The starting design is a 78-residue minibinder that lies against a DUF4878 domain-containing protein from Sulfurimonas, mainly through its fourth helix.

Starting binder: MKFLKRLEQKDLTQEEVAEIVEEAMKEAKEEGKSPEEVMKELKEAAKGADRKKRRNYQIIILFIALIYAPLDYFKKIL

Target: MNLLKTSLILPALLLIGCSGSPKDAVSNMYDALQDGNIVKLVNNTGESLNIMLISNSLKECSVNKKGYTDNLKLTHDCLVEKYADLSYKDIDITLLSEDKGYAKVTVIANSKERTITLLVQKIDDTWIVQGLKSLDDII

The predicted pose of the binder on its target:
Amino acid sequence: MNLLKTSLILPALLLIGCSGSPKDAVSNMYDALQDGNIVKLVNNTGESLNIMLISNSLKECSVNKKGYTDNLKLTHDCLVEKYADLSYKDIDITLLSEDKGYAKVTVIANSKERTITLLVQKIDDTWIVQGLKSLDDII
Amino acid sequence: MKFLKRLEQKDLTQEEVAEIVEEAMKEAKEEGKSPEEVMKELKEAAKGADRKKRRNYQIIILFIALIYAPLDYFKKIL
């Protein structure tokens, strides 16, 4: 059906790499992790954070995976394995300034809820998740 | 590099990124350049780019590293 909103989602496709609100940056990051979508992940996160997420996924998952010819497919599969059953809710933004803030989000994984706090920043009119407020938090 | 014009346009899909990486690495192989050399050149080109171009460069660099760099490369960096 051409009414599947694929054409009506084109403004949202313009937001795949750019997020107009800090809440959208957080939701896009988690959606990208759930889908193993590396491009969407990079577009909604800071470089240090997305490299950490990818590298940790590879380190944790690669020991049990065979038959991969490169890390691209492996990273996709490892992200999906880790995050597909994760859900999130109650994203609460606290702005510190026009371009910085905290995002408090409830993450549900393995039947457990936890609340974590993310650092969000607007760079060149695009909101991204720059990092974790606490290094002990787990995305 | 001829593919750099594609980096200036729009937010790239994953399929477009894969195509650009394939083209870049084919050209690099013909010129005798390693993946590390290509990534370094892209990092230098990114310094002069605006925000949207820089993110596209970062994405291309990351894909090159994921596809072509040795598996232990990421263990050393992080």
């Amino acid at each position: 059906m051409n009414l599947l909103k694929t054409s009506l989602i084109l403004p949202a496709l313009l937001l795949i790499g750019c997020s107009g609100s800090p809440k959208d940056a957080v939701s896009n990051m988690y959606d990208a992790l759930q889908d193993g979508n590396i491009v969407k992940l990079v577009n909604n996160t800071g470089e240090s954070l997305n490299i950490m997420l990818i590298s940790n996924s590879l380190k944790e998952c690669s020991v049990n995976k065979k038959g991969y010819t490169d890390n691209l497919k492996l990273t996709h599969d490892c992200l999906v394995e880790k995050y597909a059953d994760l859900s999130y809710k109650d994203i609460d933004i606290t702005l510190l300034s026009e371009d910085k803030g905290y995002a408090k989000v409830t993450v549900i994984a393995n039947s457990k809820e936890r609340t974590i706090t993310l650092l969000v920043q607007k760079i060149d009119d695009t909101w991204i998740v720059q990092g974790l407020k606490s290094l002990d938090d787990i995305i | 590099m001829k593919f750099l014009k594609r980096l200036e346009q729009k937010d790239l899909t994953q399929e477009e990124v894969a195509e650009i990486v394939e083209e870049a690495m084919k050209e690099a192989k013909e010129e005798g350049k390693s993946p590390e050399e290509v990534m370094k050149e892209l990092k230098e080109a990114a310094k002069g780019a605006d925000r949207k171009k820089r993110r596209n460069y970062q994405i291309i660099i990351l894909f090159i590293a994921l596809i072509y760099a040795p598996l232990d490369y990421f263990k050393k960096i992080l």

Along that helix, the binder's Ile59, Leu62, Phe63, Leu66 and Ile67 cover a hydrophobic surface formed by target Ile38, Val39, Val42, Ile54 and Leu72. Binder Arg55 and Gln58 hydrogen-bond to target Asn43 and Glu47, respectively. Below, changes are always in the binder, and target residues are marked as such.

All structures and outcomes are computed rather than measured, with each shift in binding reflecting how a structure prediction model rates that variant's interface.

## Positions 74 and 75

What happens with glutamate in place of Phe74 and tyrosine in place of Lys75? Predicted affinity stays about level. The old side chains only graze the target, and neither new one finds a lasting contact, so little seems at stake. The start remains the running best.

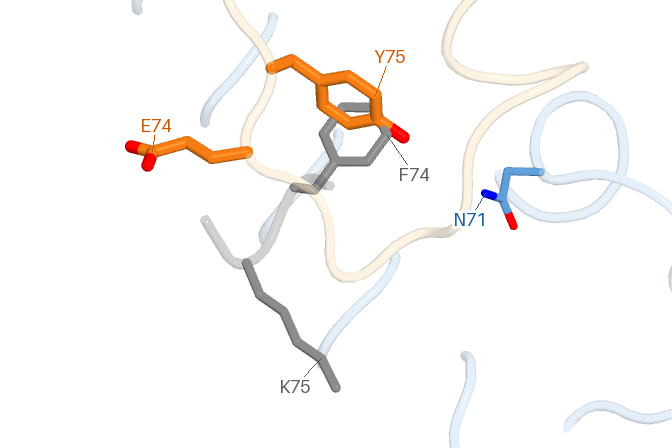
Glu74 and Tyr75 near target Asn71, with the old binder overlaid on the new pose; old side chains are gray, new ones orange and target residues blue. Dashes in these pictures mark polar contacts in a single prediction; the description keeps to bonds found in a majority of the models.

## Positions 55 and 66

How does the binder fare with alanine in place of Arg55 and lysine in place of Leu66? Computed binding goes down sharply. No reliable pose emerges, so the explanation is an inference: alanine cannot make arginine's hydrogen bond to target Asn43, and lysine brings charge to where leucine rested against target Leu72.

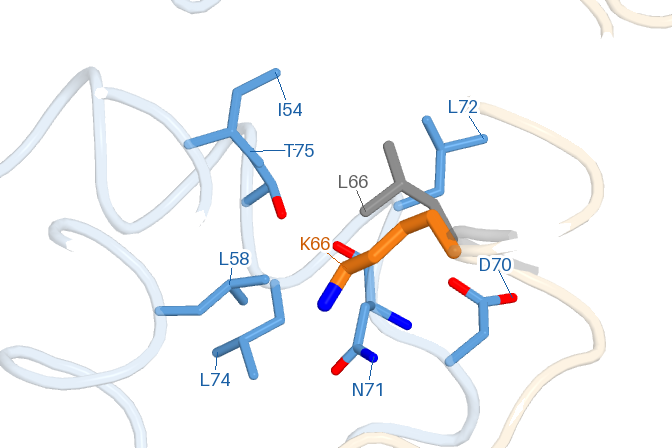
Lys66, overlaid on the earlier pose, near target Asn71 and Leu72.

## Positions 59 and 67

What follows from leucine in place of Ile59 and glutamate in place of Ile67? Predicted affinity falls. Leu59 still meets target Val39 and Val42, but Glu67 largely gives up the contact with target Leu72, and Leu66 no longer nestles against target Asn71. An acid may be unwelcome near target Asp70, though neither change is tested alone.

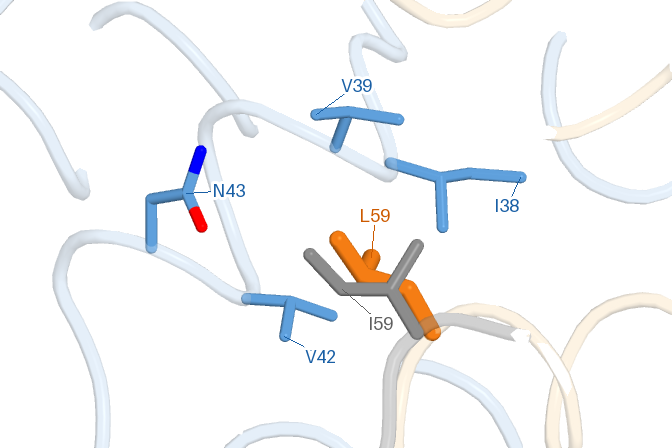
Leu59 beside target Val39 and Val42.

## Positions 63 and 78

What about asparagine in place of Phe63 and phenylalanine in place of Leu78? The pair is predicted to destabilize the complex greatly. Phe63 spans target Ile38, Val39 and Leu72, whereas the small, polar asparagine only brushes the last. Phe78 keeps target Ile51 but loses target Ser55. Uncovering the hydrophobic patch is a plausible cost.

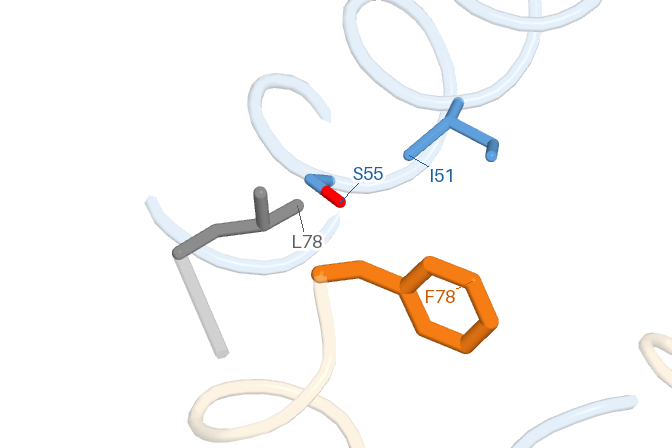
Phe78 by target Ile51 and Ser55, with the old binder overlaid on the new pose.

## Positions 66 and 74

How does binding respond to methionine in place of Leu66 and tyrosine in place of Phe74? Predicted affinity decreases steeply. Both changes look mild, yet the variant cannot be placed with confidence, leaving no contacts to explain the loss.

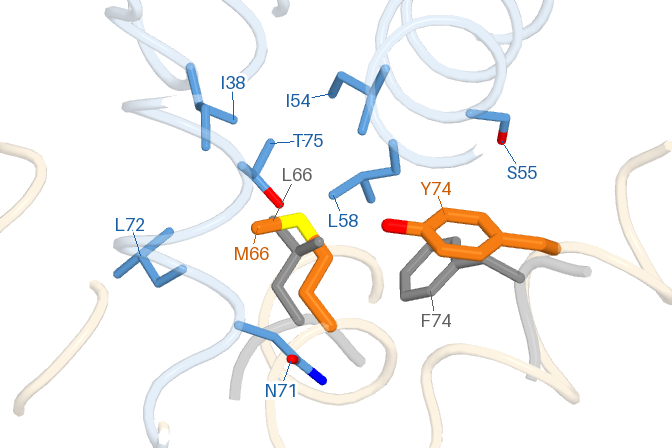
Met66 and Tyr74 with target Leu58, Asn71 and Leu72.

## Positions 51 and 75

What comes of tyrosine in place of Arg51 and phenylalanine in place of Lys75? Predicted affinity rises sharply, and this variant becomes the running best. Position 51 trades contact with target Asp124 for the hydrophobic target Ile123. Where Lys75 only skimmed target Lys59, Phe75 lies across target Ser55, Leu58 and Lys59, and binder Leu71 now reaches target Leu58 and Asn71. The rings probably bury nonpolar surface at both ends of the interface, though their shares cannot be separated.

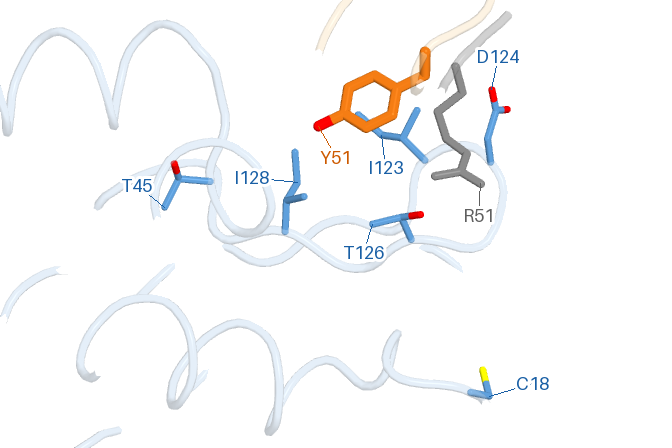
Tyr51 near target Ile123, Asp124 and Ile128.

## Positions 63 and 66

What do valine in place of Phe63 and isoleucine in place of Leu66 do? Computed binding goes down a long way. Ile66 still touches target Asn71 and Leu72 and adds target Thr75, but Val63 has no stable partner. Hydrophobic character apparently counts for little if the side chain is too short to reach.

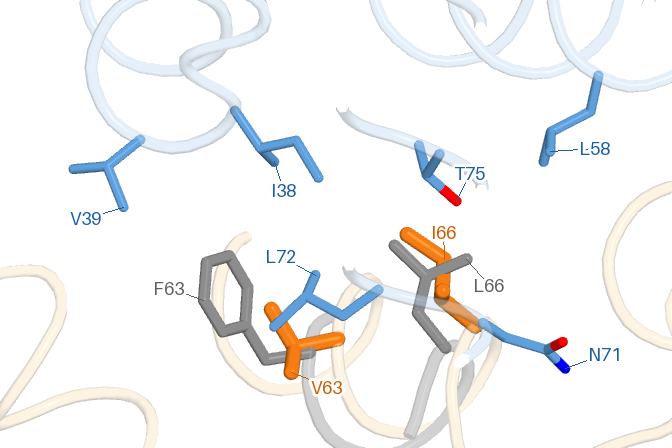
Val63 and Ile66 facing target Ile38, Val39, Asn71 and Leu72.

## Positions 58 and 62

Where do asparagine in place of Gln58 and threonine in place of Leu62 lead? Predicted affinity decreases. In the running best, Gln58 leans on target Glu47 and hydrogen-bonds to target Asn50. Asparagine, one carbon shorter, loses the bond and most of the contact, while Thr62 loses leucine's light touches on target Val42 and Ile51. Reduced reach may explain both.

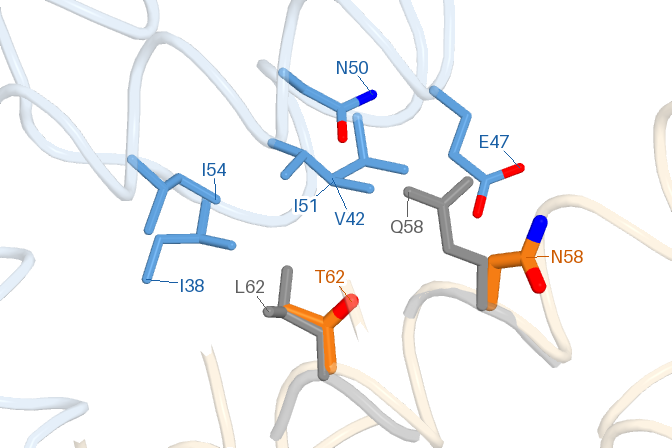
Asn58 and Thr62 near target Glu47, Asn50 and Ile54.

## Positions 51 and 75 again

What happens with arginine in place of Tyr51 and leucine in place of Phe75? Predicted affinity falls steeply. Arg51 hardly reaches target Ile123, Leu75 misses target Leu58, and Arg55 drops a hydrogen bond to target Asn43. This supports the value of the rings as a pair, without ranking them.

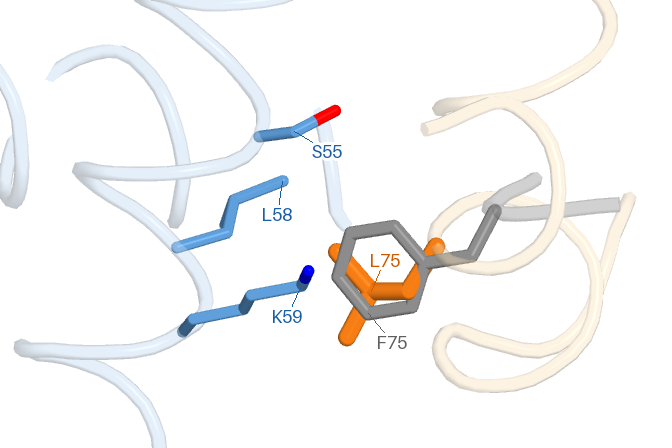
Leu75 with target Ser55, Leu58 and Lys59.

## Positions 55 and 66 again

How do asparagine in place of Arg55 and methionine in place of Leu66 fare? They are predicted to destabilize the complex strongly. Asn55 still hydrogen-bonds to target Asn43 but loses arginine's bond to that residue's backbone, and Gln58 lets go of target Asn50. Met66 adds contacts with target Ile38 and Thr75, so touching more residues need not mean a better fit.

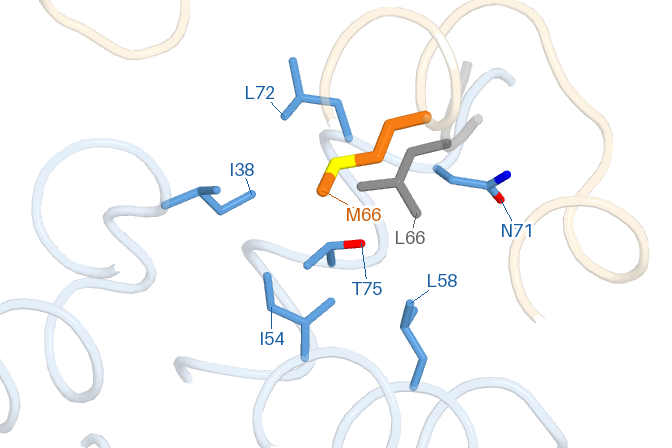
Met66 among target Ile38, Asn71, Leu72 and Thr75.

## Positions 13 and 14

What is the effect of valine in place of Thr13 and aspartate in place of Gln14? Computed binding goes down heavily, and no trustworthy pose remains. Before the change, Gln14 rests on target Val39 and Thr13 grazes it. A short, charged aspartate may suit that nonpolar neighbor poorly.

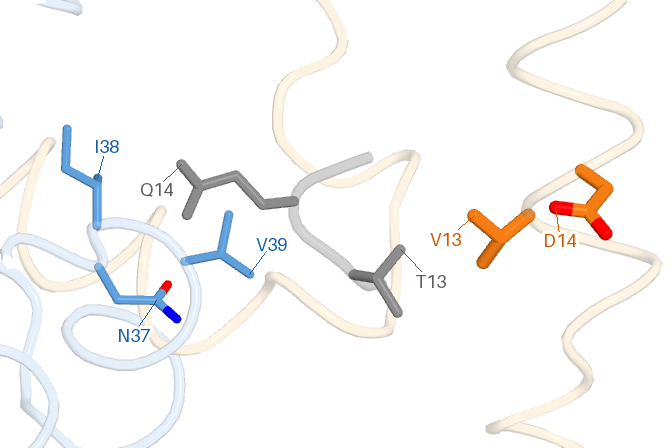
Val13 and Asp14, overlaid on the earlier pose, near target Asn37 and Val39.

## Positions 66 and 69

What about arginine in place of Leu66 and tyrosine in place of Ala69? Predicted affinity falls. Arg66 stays against target Asn71 and Leu72 and hydrogen-bonds to target Thr75, while Tyr69 keeps its backbone bond to target Asn71. However, that target residue loses its backbone-to-backbone bond with position 66 and its contact with binder Leu71, which may outweigh the gain.

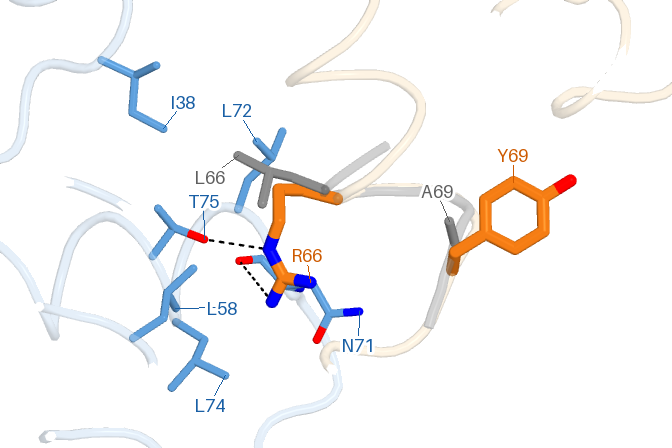
Arg66 and Tyr69 around target Asn71, Leu72 and Thr75.

## Positions 59 and 66

What follows from phenylalanine in place of Ile59 and glutamine in place of Leu66? Predicted affinity decreases greatly. The pose is too uncertain to read, but a ring could crowd target Val39 and Val42, and a polar amide could be a poor partner for target Leu72.

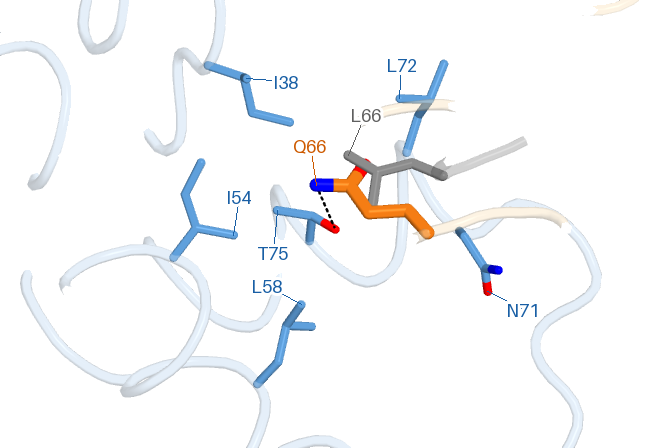
Gln66 with target Ile38, Asn71 and Leu72.

## Positions 67 and 77

How does binding respond to lysine in place of Ile67 and leucine in place of Ile77? Computed binding is essentially unchanged, and the running best stands. Lys67 keeps contact with target Leu72 and adds target Asp70, while position 77 has no consistent target contact either way. Position 67 appears to tolerate a positive charge.

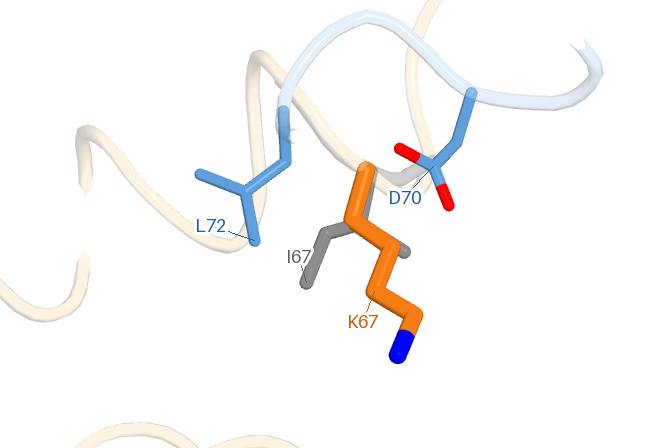
Lys67 beside target Asp70 and Leu72.

## Positions 67 and 78

What comes of lysine in place of Ile67 and phenylalanine in place of Leu78? Predicted affinity increases, and both changes enter the running best. Lys67 only brushes target Asp70, while Phe78 sits on target Ile51. Binder Leu62 now joins it there, and Leu66 gains target Thr75. Lysine's presence in the previous, neutral variant hints that the ring helps, and that its earlier loss came from Asn63, but no variant isolates it.

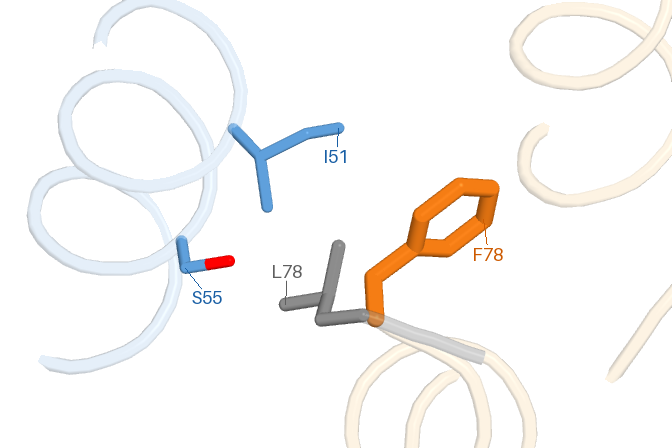
Phe78 with target Ile51 and Ser55.

## Positions 58 and 63

What do leucine in place of Gln58 and lysine in place of Phe63 do? Predicted affinity holds roughly steady, and neither change is kept. Lys63 retains target Leu72 but loses target Ile38 and Val39, while Leu58 keeps target Glu47 and adds target Val42. Lysine's long carbon chain and the new leucine contact may together make up for the ring.

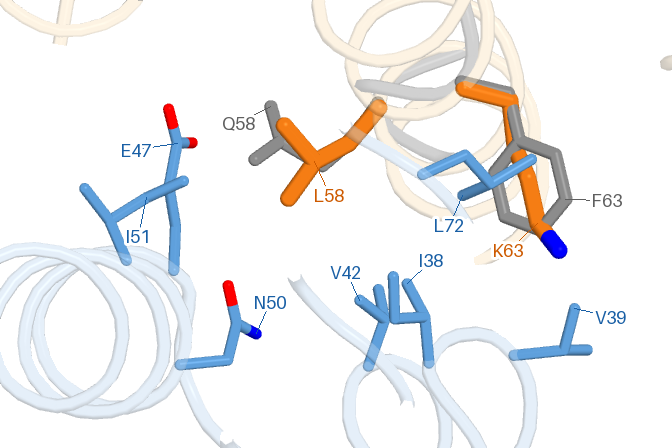
Leu58 and Lys63 near target Val42, Glu47 and Leu72.

## Positions 59 and 71

Where do arginine in place of Ile59 and valine in place of Leu71 lead? Computed binding goes down sharply. The binder shifts, Arg59 leaves target Val39 and hydrogen-bonds to target Asn43, and Val71 only skims target Leu58 and Asn71. Binder Lys52 gains a salt bridge with target Asp124, but binder Asp11 brings a like charge close to it. The new polar bonds seem a poor exchange for the lost packing.

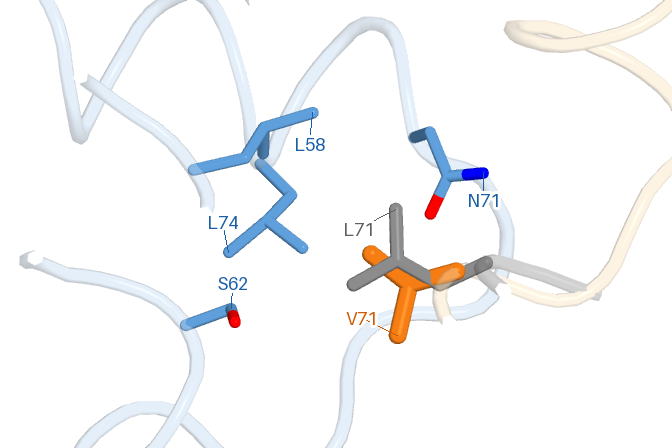
Val71 near target Leu58, Ser62, Asn71 and Leu74.

## What the target wants

The best design overall carries Tyr51, Lys67, Phe75 and Phe78, and its predicted affinity is far above that of the start, with a confidently modelled interface.

Final binder: MKFLKRLEQKDLTQEEVAEIVEEAMKEAKEEGKSPEEVMKELKEAAKGADYKKRRNYQIIILFIALKYAPLDYFFKIF

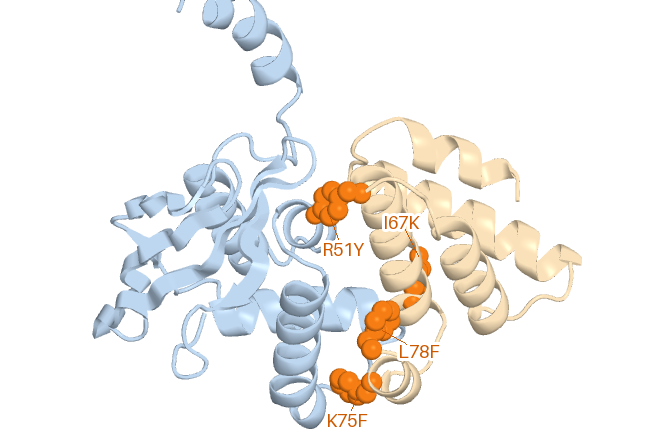
The final complex, with the target pale blue, the binder pale orange and the changed side chains as orange spheres.

The predictions favor a hydrophobic center, with binder Ile59, Phe63 and Leu66 covering target Val39, Val42 and Leu72. Around it, they favor a long Arg55 bonded to target Asn43, backbone hydrogen bonds from positions 66 and 69 to target Asn71, Gln14 against target Val39 and Leu71 against target Leu58. The gains come with aromatic rings at the edges: Tyr51 on target Ile123 and Ile128, Phe75 on target Ser55, Leu58 and Lys59, and Phe78 on target Ile51.

They disfavor variants with shorter side chains at 55, 58, 62 or 71, small residues at 63, bulky ones at 59, or acids at 14 and 67. Every variant that replaces Leu66 loses predicted affinity, whereas lysine is tolerated at 67, and at 63 alongside Leu58. Because all changes come in pairs, each preference at a single position remains an inference.